# Changing a minibinder against a DUF4232 domain-containing protein

The target is a DUF4232 domain-containing protein from Pseudonocardia alni.

Target sequence: TPPPATTAPGPADDGGRAGPCTGDTLDVSATAPRTDGPVAVADLVFRNTGSAPCVLDGYPGVAFVAGNEGTRVGPRAAIDGPRARVRLAPGAAATAPLRVRATTSYPEADCVPEQARGLRVAPPGGSGGTFVPRPGPVCSADPAPPQATVGSVAAR

Starting binder sequence: NKLEKRKEKLKKREKKKVESLVDESKLSEKIKKILKEKAIKFIFDVIDGIVEIVKKYPGIKSLKQVGVELILDDLLYALRLILRALKKQ

Predicted structure:
């Protein structure tokens, strides 16, 4: 018997039975960026590699990391857009948009550019995170507008 | 005990991060040594305190629930800001 139809674009709200996705059962990657003026736009992709369904609810934590031990450079990406919740069946993926403004679009003193090794990405509600390679300059200060924004997870 | 093993893993990991961050700075070796000693002690005290909170309060089941990773990440970022301020002297 097929499950009941959902009342929202995502999967049926049976998330009460499924727990949150954990880092052990998520693969995190990023699509190749596309530029939109001074902004690079990519999707962070979260794939459920476990055998059970799990839930992602809200905004991933995203920070740039640098140096030999990958410590955070600059503020975490600002959250943007409406919050959403996604239930991931095994093998399914969700995405969150990441927008990164070029360091050269800011006055140097506002940005204080440093060379990053990549991103540290935590699933919504999680901490720590997975390293995603993305070498290049990032702002080590907190310029306006924010150098990076991240949206909520959405179904693919 | 799993909590004690997690505590020791955190301490080891964070010590490496402090050392790397300070050593990558352009400060004198004397100042680097002092900063490493002070920052490591402070972070270890924070980790010890968080572990004690988890042990004391039965509604708190894990370090993750307290947000230990975010707290430690913020502390390392604060150290980076301190290093930047000292460089401008």

All structures and binding effects here are computed rather than measured.

## Design 1: L21->Y + L70->V + D74->N

How do these binder changes compare with the parent sequence, the best design so far?

Result: They are predicted to be severely damaging, with no reliable binding position. Originally, L21 grazes target T71, L70 makes a backbone hydrogen bond to target R76, and D74 forms salt bridges with target R72 and R76. Neutral asparagine cannot keep those bridges, a plausible but unisolated cause.

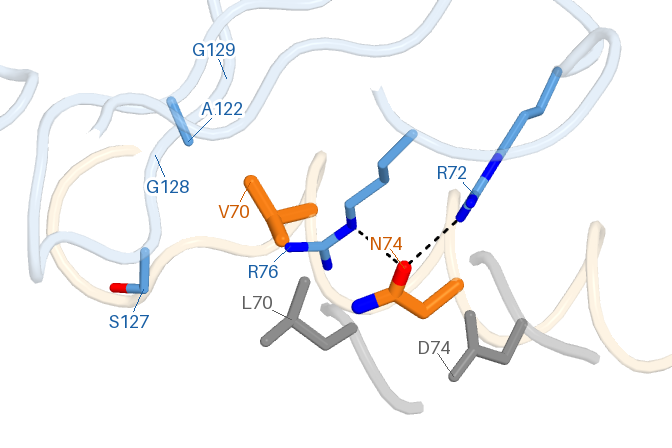
D74->N and L70->V near target R72 and R76, with old side chains gray, new ones orange and target residues blue. The close-ups each come from a single predicted structure, whose polar contacts are dashed; the description keeps to bonds found in a majority of the models.

## Design 2: K16->R + F44->N + D45->N

What follows from changing helices 1 and 2 together?

Result: The combination is predicted to be damaging. K16 rests against target E69, and R16 makes that a salt bridge. However, binder S20 and E24 lose contacts with target E69 and N68, and binder K17 approaches the like-charged target R120. Positions 44 and 45 stay off the interface, so any effect is presumably indirect. The parent sequence stays.

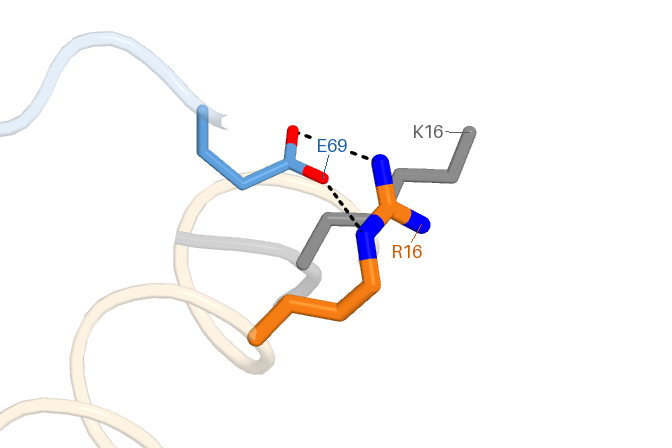
K16->R beside target E69.

## Design 3: L70->W

What does a larger side chain do here in helix 3?

Result: Tryptophan is predicted to be tolerated, with no clear gain, so L70 stays. In place of leucine's backbone bond to target R76, W70 lies against target G61 to A63, R76 and R120 to A122, and hydrogen-bonds to target G128's backbone. The binder shifts and its S20 and E24 lose contacts, perhaps cancelling the benefit.

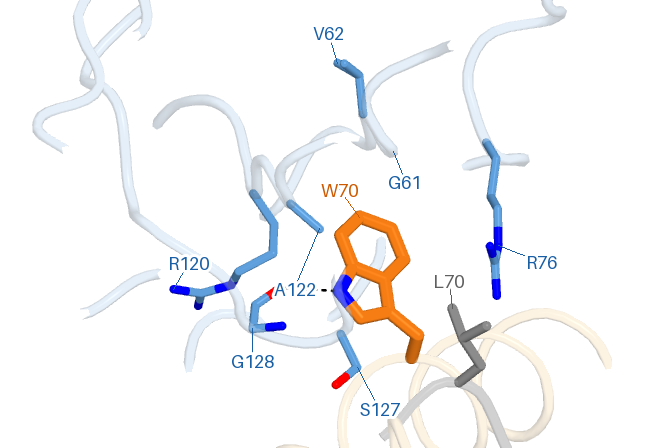
L70->W with target V62, R76, R120 and G128.

## Design 4: K16->H + E69->R + R84->E

How does the binder respond to a histidine and two charge reversals?

Result: This set is predicted to be highly damaging, and no dependable complex emerges. In the parent sequence, K16 touches target E69, the binder's own E69 touches target S127 and G128, and R84 hydrogen-bonds to target S140. Either reversal could bring like charges together: binder R69 with target R120, or binder E84 with target E114.

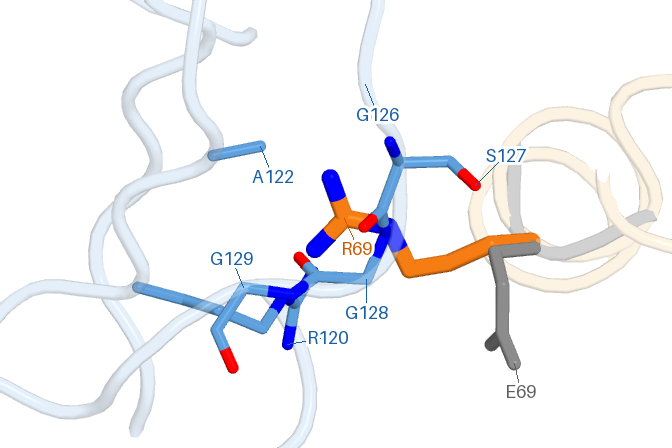
E69->R, overlaid on the parent sequence's pose, near target R120, S127 and G128.

## Design 5: E14->Y + E24->S + E69->D

What happens when three glutamates are replaced?

Result: A heavily damaging effect is predicted, leaving the binder's placement uncertain. E14 has no lasting contact, but E24 hydrogen-bonds to target N68's backbone, and binder E69 meets target S127 and G128. The shorter serine and aspartate may not reach these loops.

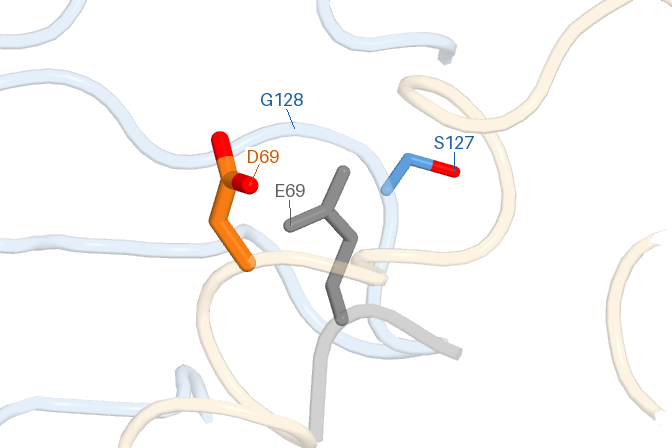
E69->D beside target S127 and G128.

## Design 6: K17->H + D73->Q + Y77->Q + R84->Y

How do changes at these four interface positions fare?

Result: Together they are predicted to be severely damaging, without a credible bound arrangement. Binder K17 normally touches target T71, Y77 covers target R72 and G74, and R84 bonds to target S140. D73 pairs with target R72, R76 and R120, so losing its charge is a leading suspect.

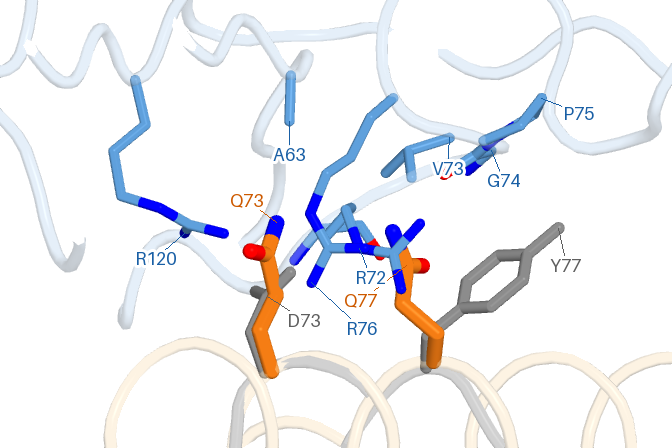
D73->Q and Y77->Q, overlaid on the parent sequence's pose, near target R72, G74, R76 and R120.

## Design 7: E69->D + L70->D + Y77->F + R80->K

What comes of these four changes along helix 3?

Result: They are predicted to be very damaging, and the model cannot settle on a pose. All four binder positions previously touch the target. R80 hydrogen-bonds to target T71 and R72's backbone, rests on V73 and forms a salt bridge with E114. Lysine keeps the charge but may not sustain a network that suits arginine's branched tip. The other changes could also contribute.

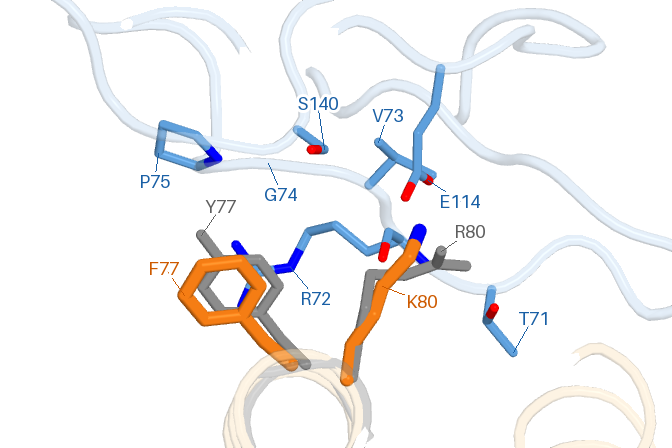
Y77->F and R80->K, overlaid on the parent sequence's pose, near target T71, R72 and E114.

## Design 8: K16->R + Q65->E + Y77->N + L81->K

How does R16 fare with these partners?

Result: This combination is predicted to be advantageous and becomes the parent sequence. R16 again bridges to target E69. Whereas Y77 lies against target R72 and G74, the small, polar N77 touches R72 and hydrogen-bonds to its backbone. Binder E24 and R80 add hydrogen bonds to target N68 and T71, while positions 65 and 81 make no lasting contact. The added polar contacts may explain the gain, but no single change can be credited.

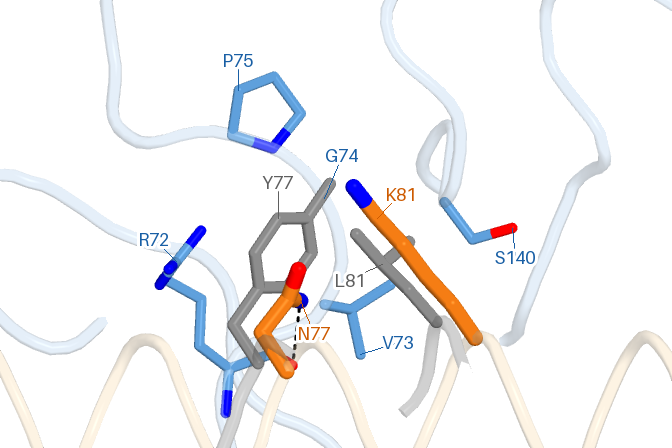
Y77->N and L81->K near target R72, G74 and S140.

## Design 9: E29->K + K61->A + K87->E

What is the effect of redistributing these charges?

Result: An advantageous effect is predicted, and all three changes carry forward. None of these positions, in helix 2, a loop and helix 3, steadily touches the target before or after. Binder R84 trades contact with target V112 and a hydrogen bond to S140 for contact with target E114, which does not clearly explain the gain.

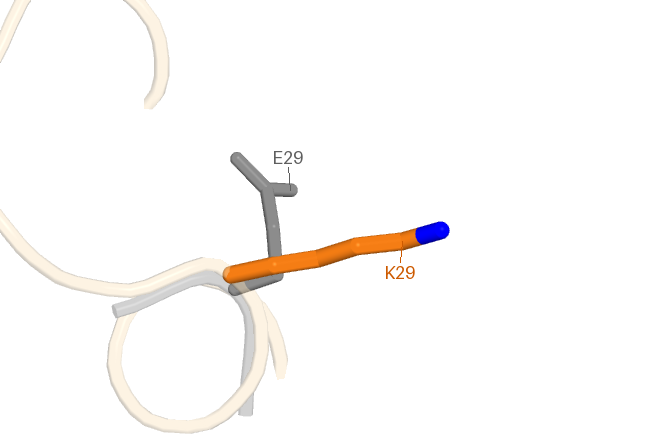
E29->K, with no target residue close enough to draw.

## Design 10: D23->N

Does removing this negative charge from helix 1 matter?

Result: The change is predicted to be advantageous and joins the parent sequence. Neither side chain holds a target contact, so contacts offer no explanation. Less negative charge on the helix facing target E69 might help.

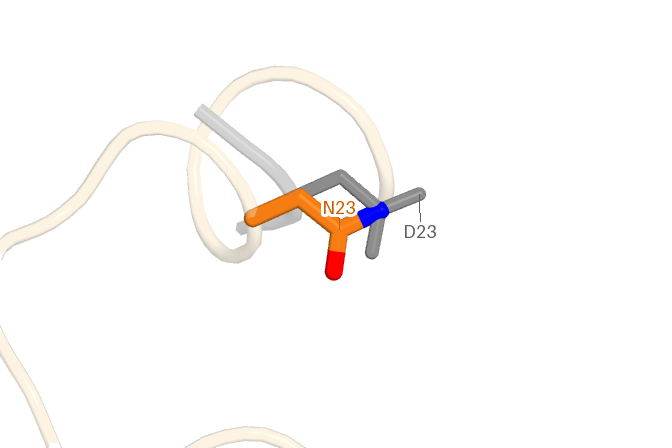
D23->N, with no target residue close enough to draw.

## Design 11: L10->F + S28->K + K81->H

How does this trio compare with the parent sequence?

Result: It is predicted to be highly damaging, with no trustworthy docking position. Binder L10 in helix 1 and S28 in a loop have no lasting target contacts, and K81 only brushes target S140. These contacts do not explain the loss.

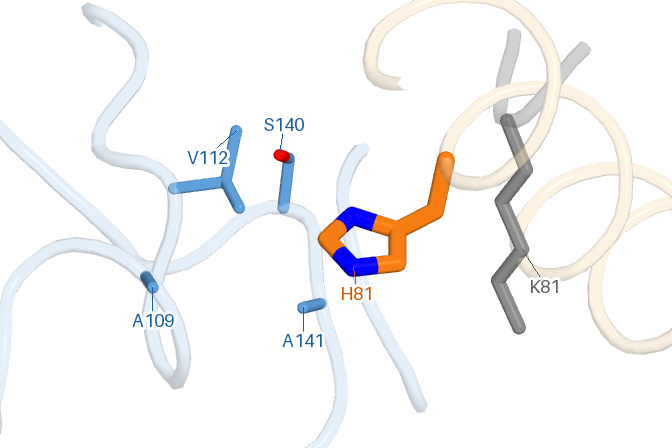
K81->H near target V112 and S140.

## Design 12: S28->K + E37->K + K81->H

What if E37->K takes the place of L10->F?

Result: Again the set is predicted to be severely damaging, and the pose is unresolved. Binder E37, in helix 2, also lies off the interface. Suspicion falls on the shared S28->K and K81->H, although neither is tested alone.

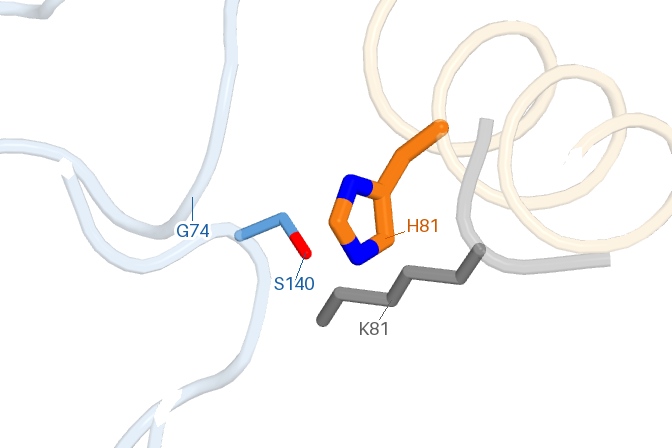
K81->H, overlaid on the parent sequence's pose, near target G74 and S140.

## Design 13: F44->N

What does this helix 2 change do alone?

Result: By itself it is predicted to be damaging, so F44 stays. Neither residue steadily touches the target, yet binder E24 stops resting against target N68. Phenylalanine may support the binder's helical bundle in a way polar asparagine cannot, which would also fit design 2.

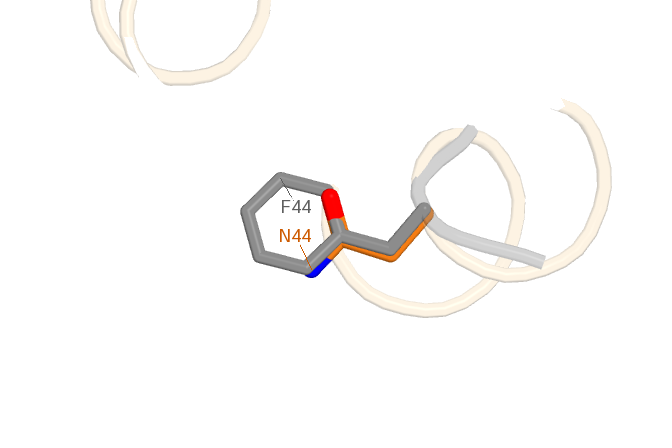
F44->N, with no target residue close enough to draw.

## Design 14: D73->S

Can serine stand in for this aspartate?

Result: Serine is predicted to be severely damaging, leaving no convincing complex. Binder D73 forms salt bridges with target R72, R76 and R120, which a short, neutral side chain cannot replace. Together with design 6, this suggests that the negative charge anchors helix 3.

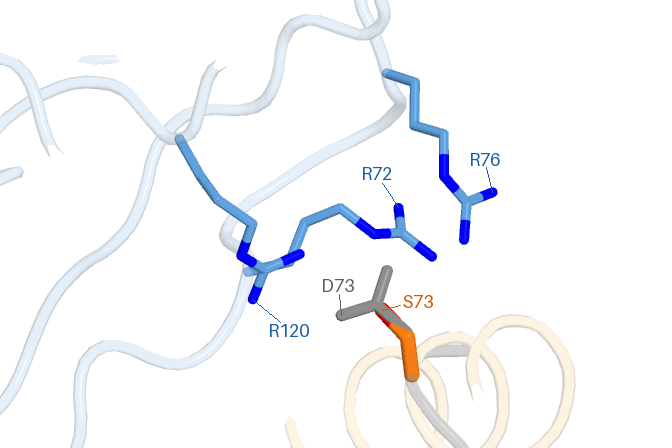
D73->S, overlaid on the parent sequence's pose, near target R72, R76 and R120.

## Design 15: R16->L + S20->T + E24->Y + K81->F

How do more hydrophobic side chains fare here?

Result: The group is predicted to be very damaging, with the binding position in doubt. Binder R16 and S20 normally meet target E69, while E24 touches target G67 and hydrogen-bonds to N68. Leucine cannot form the salt bridge, and tyrosine may fit this polar loop poorly. The share due to S20->T or K81->F is unknown.

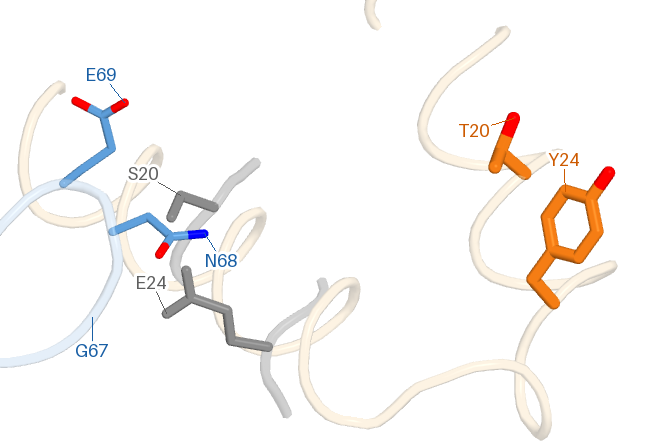
E24->Y and S20->T, overlaid on the parent sequence's pose, near target G67, N68 and E69.

## What the target wants from a binder

Design 10 is the best overall and is predicted to be far better than the start. It carries K16->R + D23->N + E29->K + K61->A + Q65->E + Y77->N + L81->K + K87->E.

Final binder sequence: NKLEKRKEKLKKREKRKVESLVNESKLSKKIKKILKEKAIKFIFDVIDGIVEIVKKYPGIASLKEVGVELILDDLLNALRKILRALEKQ

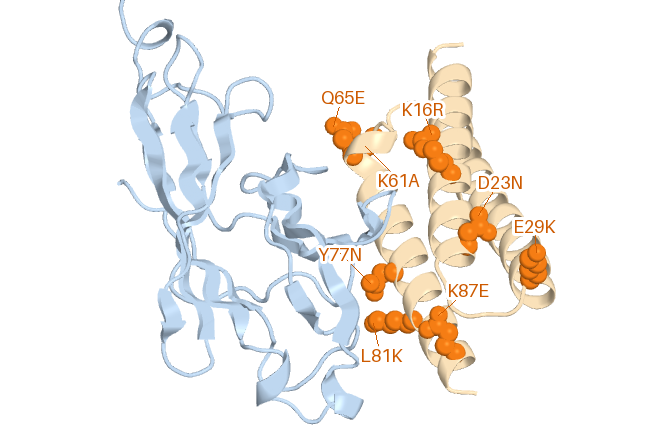
The final complex, with the target pale blue, the binder pale orange and side chains that differ from the start as orange spheres.

The predictions favor a polar, charge-matched interface. On binder helix 3, acidic D73 and D74 meet target R72 and R76, with D73 also reaching R120. Polar N77 hydrogen-bonds to the backbone of target R72 and G74. Arginines at 80 and 84 pair with target E114, and R80 also bonds to target T71 and R72. On helix 1, basic R16 and small S20 meet target E69, K17 rests on target T71, and long, polar E24 bonds to target N68.

Single changes give the firmest guidance: the predictions favor keeping D73 and F44 and choosing N23, while extra bulk at 70 brings no clear gain. With less certainty, they argue against altering binder E69, shortening E24, replacing R80, making the helix 1 contacts hydrophobic, or combining S28->K with K81->H.